The target was a reactive intermediate/imine deaminase from Actinomycetes, or possibly one domain of it.

Target sequence: MSDVVRTQFADGRTRPYSASAAAGGTIFLCGQVPTRADGTTPADIAGQVRQAFDNLEAVLAEAGSTLSHLLKLTVYLADLDEFDAYNAAYLARLEGHPLPPRTTVQVAGFRGDKRIEIDAVAASTT

Starting nanobody (numbered sequentially along the chain): QVQLQESGGGLVQAGGSLRLSCAASGSSFRFDAMGWYRQAPGKQREFVAISHGGILTIAGSVKGRFTISRDNAKNTVYLQMNSLEPEDTAVYYCNVRIKGVRYWGQGTQVTVSA

All structures and changes in binding described here were predicted, not measured.

## Candidate 1: H52->Y/I58->Y

Both mutations lay in the binder's CDR2. H52 had hydrogen-bonded to the backbone of target A61, E62 and G64, while I58 only grazed target E57. The pair was predicted to make a much looser binder than the parent, the best design so far, and was dropped. No reliable complex emerged. Tyrosine may have been too bulky for the position of H52, but neither mutation could be blamed separately.

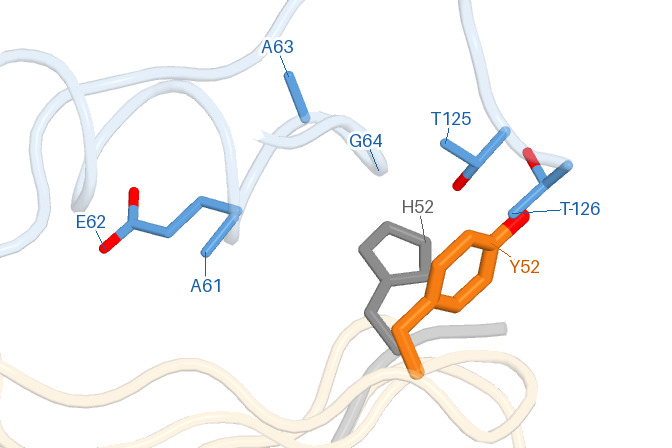
H52->Y laid onto the parent's pose near target A61, E62 and G64, with the old side chain gray, the new one orange and target residues blue. These views use one predicted model apiece and draw its polar contacts as dashes; the discussion ignores those that don't recur across predictions.

## Candidate 2: R97->V

In the binder's CDR3, R97 had donated a hydrogen bond to the backbone of target E62, a helix residue. The modelled result was a sharp deterioration in binding, so the parent was retained. The variant could not be placed with confidence. Short, β-branched valine may have lacked the reach to offer any contact in place of that bond.

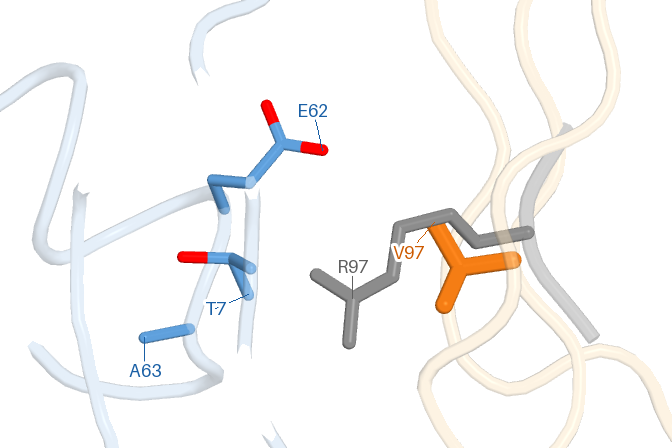
R97->V with target T7, E62 and A63.

## Candidate 3: R102->K

R102, also in CDR3, had formed a salt bridge with target E62, hydrogen-bonded to the backbone of target Q8 and rested against target A10. Predicted affinity fell steeply with lysine, which was rejected. No dependable binding mode was found. Lysine preserved the positive charge, suggesting that the broad guanidinium group of arginine was needed to span the target's loop and helix.

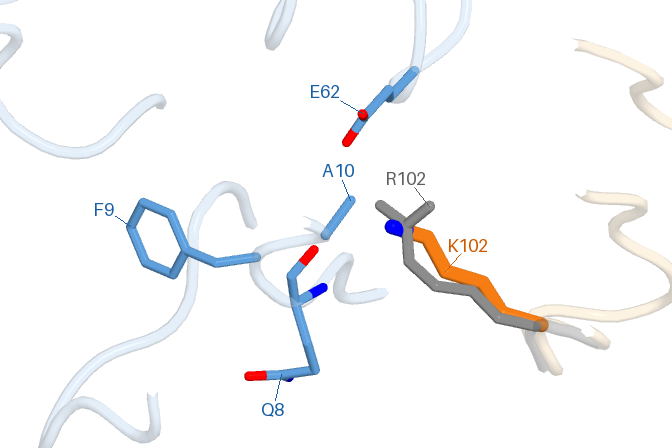
R102->K laid onto the parent's pose beside target Q8, A10 and E62.

## Candidate 4: R97->Q/R102->S

This candidate replaced both arginines that engaged target E62, R97 through its backbone and R102 through its carboxylate. For computed binding, the combination was highly detrimental, and it was discarded. The complex was too uncertain to interpret. Losing positive charge beside the glutamate was a plausible cause, although the share of each mutation was unknown.

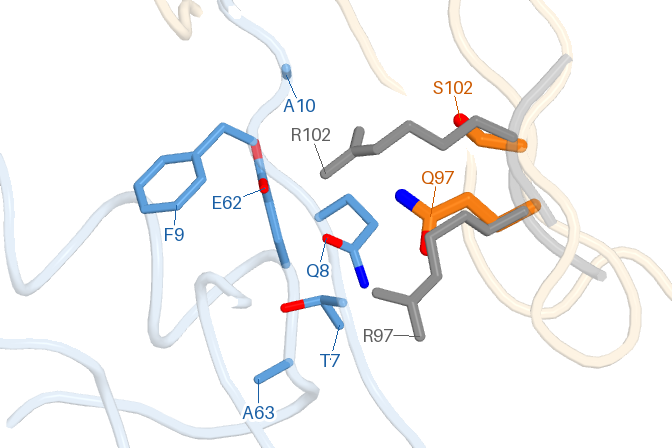
R97->Q/R102->S laid onto the parent's pose near target Q8, A10 and E62.

## Candidate 5: R102->A

Alanine reduced the side chain linking target Q8, A10 and E62 to a methyl group. It seemed to diminish predicted affinity greatly, and the parent stood. No credible complex was obtained, consistent with R102 serving as an anchor.

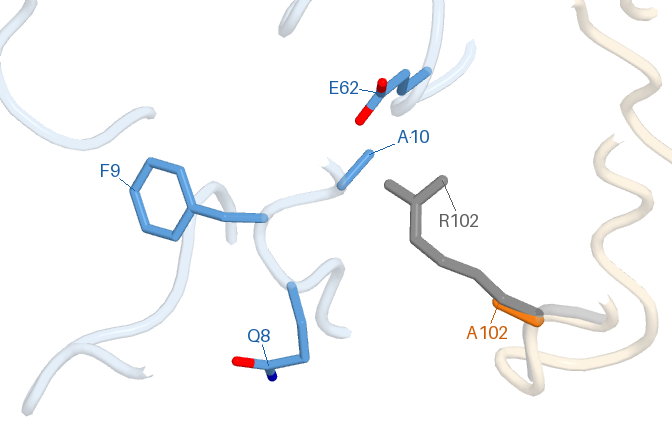
R102->A laid onto the parent's pose with target Q8, A10 and E62.

## Candidate 6: I58->V

The binder's I58 sat at the margin of the interface, in faint contact with target E57. With valine there, recognition of the target was expected to improve, and this candidate became the parent. V58 still only brushed E57, but framework residue F47 gained a contact with target A61. The smaller side chain may have let the binder settle against the helix, an indirect effect.

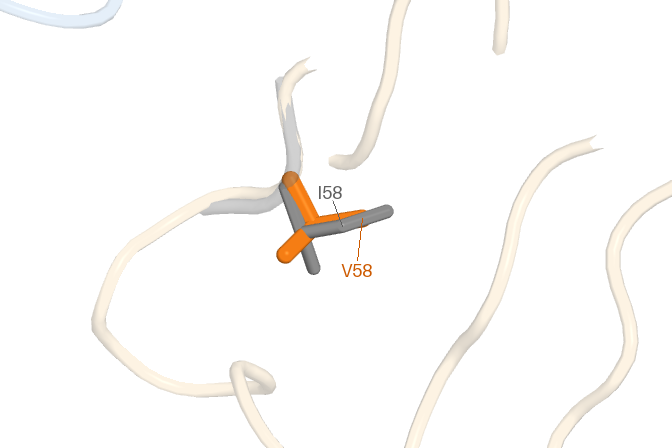
I58->V, with no target residue near enough to be drawn.

## Candidate 7: K99->R

K99, in the binder's CDR3, had made no persistent contact with the target. In the model, arginine made the binder neither appreciably tighter nor looser, so the parent was unchanged. R99 found no lasting partner either, as might be expected of a charge-conserving exchange away from the contact surface.

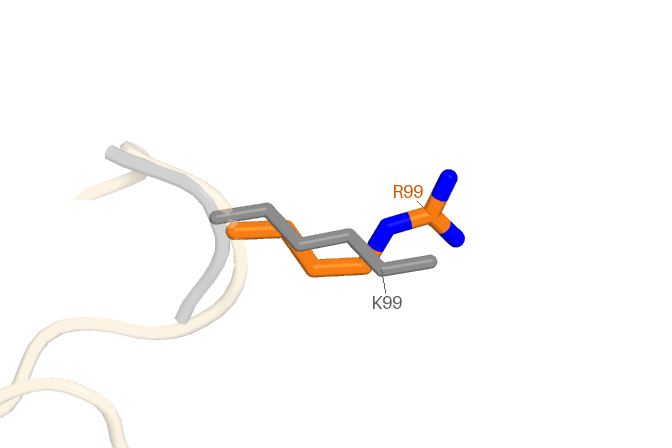
K99->R, with no target residue within drawing distance.

## Candidate 8: R102->H

Histidine replaced the arginine that contacted target Q8, A10 and E62. The predicted outcome was that binding deteriorated, though less severely than with lysine or alanine, and the mutation was not kept. H102 still lay against A10, but the hydrogen bond and salt bridge were gone. The flat ring apparently preserved some packing while being too short, and too seldom charged, for the polar interactions.

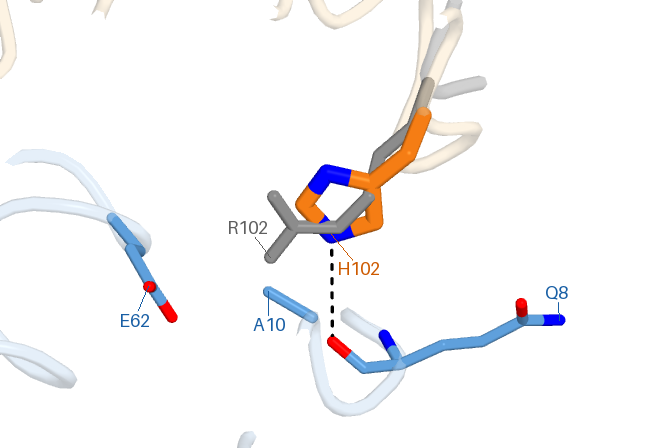
R102->H with target Q8, A10 and E62.

## Candidate 9: G53->S/K99->R

G53, in the binder's CDR2, had just reached target T126, while K99 had no stable partner. Computed affinity rose, and both mutations passed into the new parent. S53 lightly touched target T125 and T126, R99 remained unengaged, and binder H52 lost its hydrogen bonds to the backbone of target A61 and G64.

Because K99->R alone had been neutral, serine was the likelier contributor, although it was never tested alone. It may have restrained a flexible loop, but the contacts did not explain the gain.

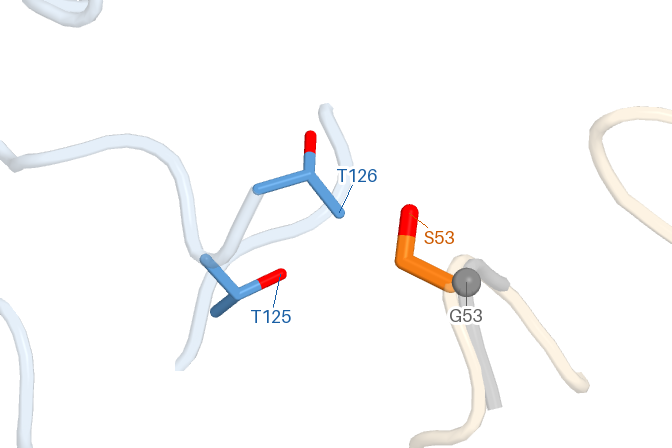
G53->S beside target T125 and T126.

## Candidate 10: T57->A

The binder's T57, in CDR2, had lain against E57 and A61 on the target helix. Alanine was predicted to be strongly detrimental to binding and was rejected. A57 kept only a marginal contact with A61, and binder F47 lost its contact with that residue. Binder I55 gained contacts with target G64 and S65, evidently without compensating. Reduced packing on the helix probably contributed, as might the missing hydroxyl.

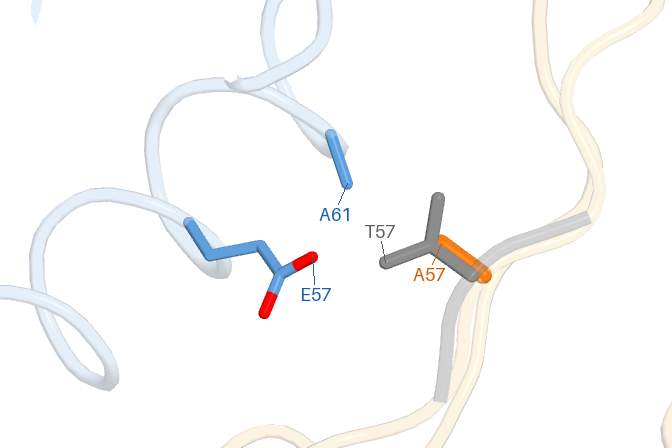
T57->A with target E57 and A61.

## Candidate 11: R102->N

Asparagine put a short, neutral amide where arginine had bridged target Q8 and E62. This appeared to diminish modelled affinity severely, leaving the parent in place. No trustworthy structure resulted. The amide could form hydrogen bonds, but presumably lacked the length and charge this position required.

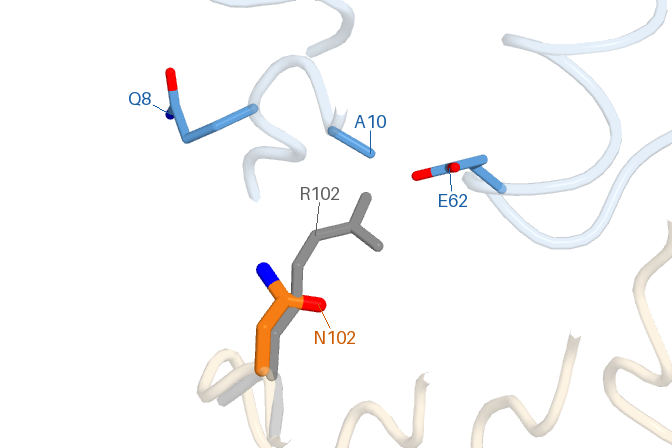
R102->N laid onto the parent's pose near target Q8, A10 and E62.

## Candidate 12: T57->V

Valine kept the shape of the threonine that met target E57 and A61, exchanging its hydroxyl for a methyl group. Were this mutation made, the model indicated, recognition would deteriorate greatly, and it was not adopted. V57 retained both contacts. Elsewhere, binder Q44 gained a hydrogen bond to target R13, and binder R45 lost one to the backbone of target A10.

Local packing did not account for the loss. Since alanine and valine both lacked the hydroxyl, that group may have supported the loop or its solvation beside the glutamate.

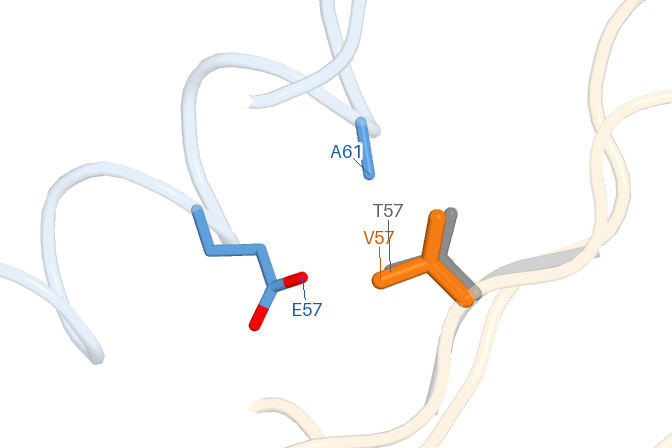
T57->V with target E57 and A61.

## Candidate 13: H52->E

In this parent, the binder's H52 rested against target G64, just past the end of the helix. Glutamate was predicted to make a far looser binder and was discarded. Its placement on the target was uncertain. A carboxylate would probably be unwelcome among the carbonyl oxygens exposed at a helix C-terminus, particularly with target E62 nearby.

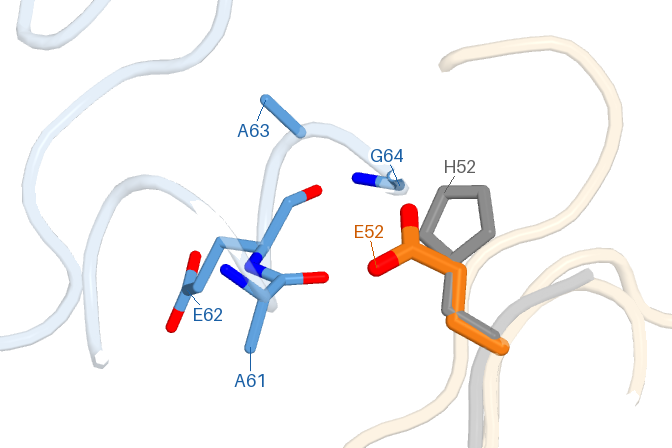
H52->E laid onto the parent's pose beside target A61, E62, A63 and G64.

## Candidate 14: R97->L

Leucine replaced the CDR3 arginine that hydrogen-bonded to the backbone of target E62. The computed result was that binding improved, and this candidate became the parent. L97 made a nonpolar contact with E62 in place of the hydrogen bond, while binder F47 lost its contact with target A61.

Neither positive charge nor that bond was therefore essential here. Leucine reaches farther than valine and may have covered the surface that valine could not, although valine had been tested in an earlier parent.

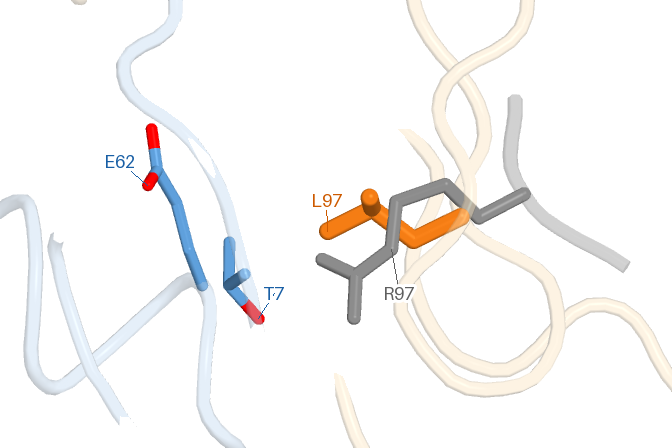
R97->L with target T7 and E62.

## Candidate 15: I50->Y/I55->F

In the binder's CDR2, I50 had sat against target A61 and E62, and I55 against target loop residues T66 and T125. Predicted affinity dropped sharply with the two aromatic residues, and the parent was retained. The model offered no convincing complex. Either ring, or both, may have crowded a close-fitting surface.

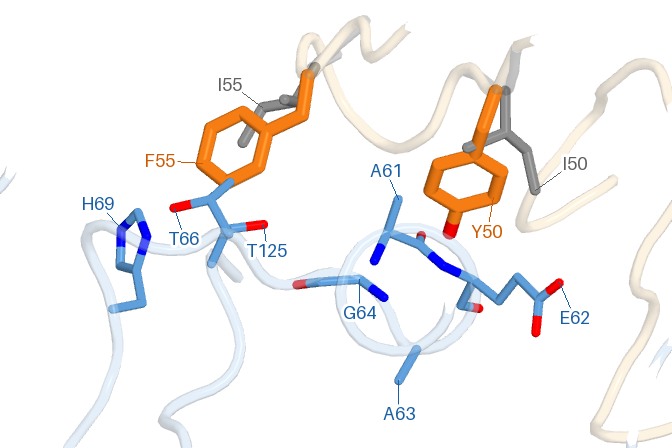
I50->Y/I55->F laid onto the parent's pose near target A61, E62, T66 and T125.

## Candidate 16: I50->R

This mutation changed I50 alone, introducing a positive charge at its contact with target A61 and E62. For modelled binding it was very detrimental, and it was dropped. No well-defined complex formed. Despite the nearby glutamate, a long, charged side chain probably fitted poorly where compact isoleucine had covered the helix.

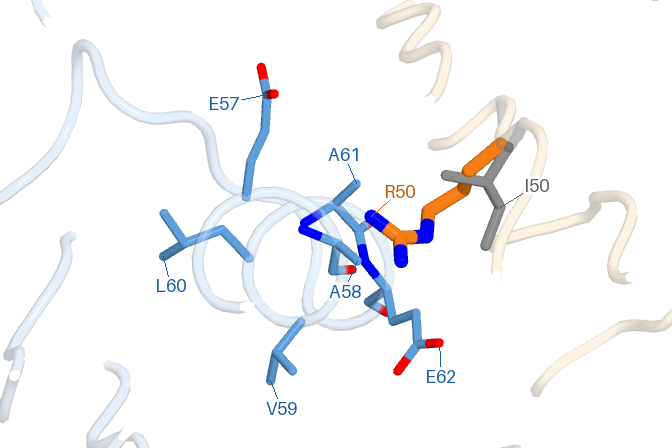
I50->R laid onto the parent's pose along target E57 to E62.

## Candidate 17: R102->T

Threonine replaced the arginine that reached target Q8, A10 and E62. It seemed to reduce computed affinity drastically and was not carried forward. The binding mode was again unresolved. Like the other short replacements, it presumably could not connect the loop to the glutamate.

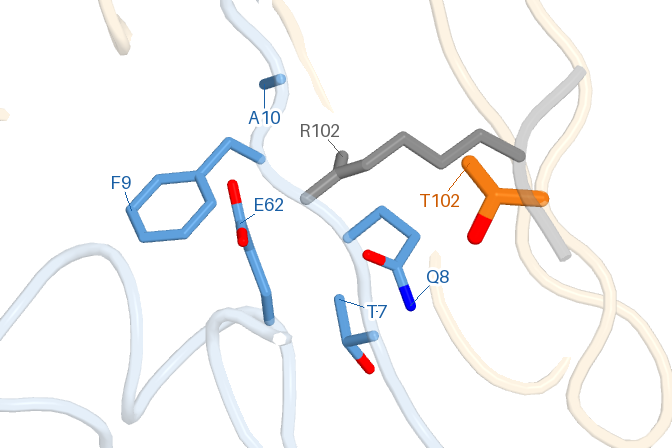
R102->T laid onto the parent's pose near target Q8, A10 and E62.

## Candidate 18: S53->L

The binder's S53 had skimmed T125 and T126 at the target's C-terminus. With leucine in its place, recognition was expected to deteriorate markedly, so the parent stood. No reliable arrangement was found. Glycine and serine had both been accommodated, suggesting that the position or its loop conformation required a small residue.

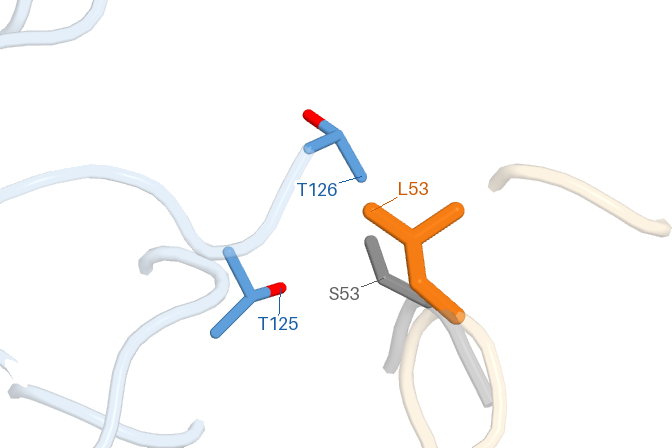
S53->L laid onto the parent's pose beside target T125 and T126.

## The final design

The best design was candidate 14, carrying G53->S/I58->V/R97->L/K99->R. It was predicted to bind far better than the starting nanobody, with a confidently modelled interface. In that model, binder R99 formed a salt bridge with target D3, a contact absent when the mutation was introduced.

Final sequence: QVQLQESGGGLVQAGGSLRLSCAASGSSFRFDAMGWYRQAPGKQREFVAISHSGILTVAGSVKGRFTISRDNAKNTVYLQMNSLEPEDTAVYYCNVLIRGVRYWGQGTQVTVSA

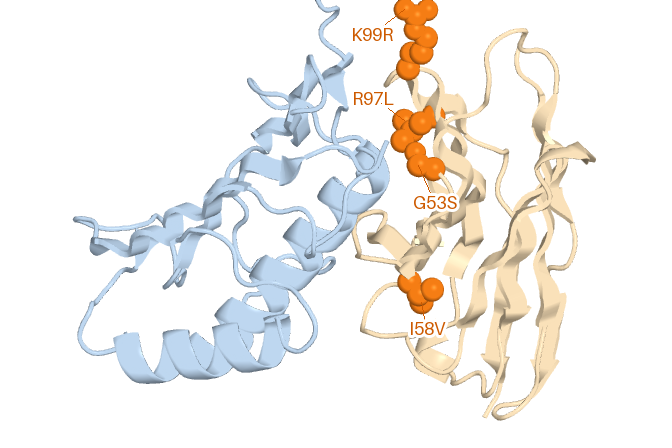
The final complex, with the target pale blue, the binder pale orange and side chains differing from the start as orange spheres.

The predictions favored a binder organized around target E62 and the loop containing target Q8 and A10. Arginine at binder position 102 joined these sites, and no replacement matched it, even lysine. Binder Y37 also hydrogen-bonded to E62, and both Y37 and W104 lay against A10. Other framework contacts, never tested by mutation, placed binder F47 on target A58 and binder K43, Q44 and E46 at target A37.

Along the target helix, the models favored compact, nonpolar isoleucine at binder position 50, leucine at 97, threonine with its hydroxyl at 57, and histidine at 52 beside target G64. At the margins they favored small residues, with serine at 53 and valine at 58, while binder I55 covered target T66 and T125. They disfavored arginine at 50, an acid at 52, alanine or valine at 57, valine at 97 and leucine at 53. Added aromatic bulk in CDR2 also fared poorly, although it was tested only in paired mutations.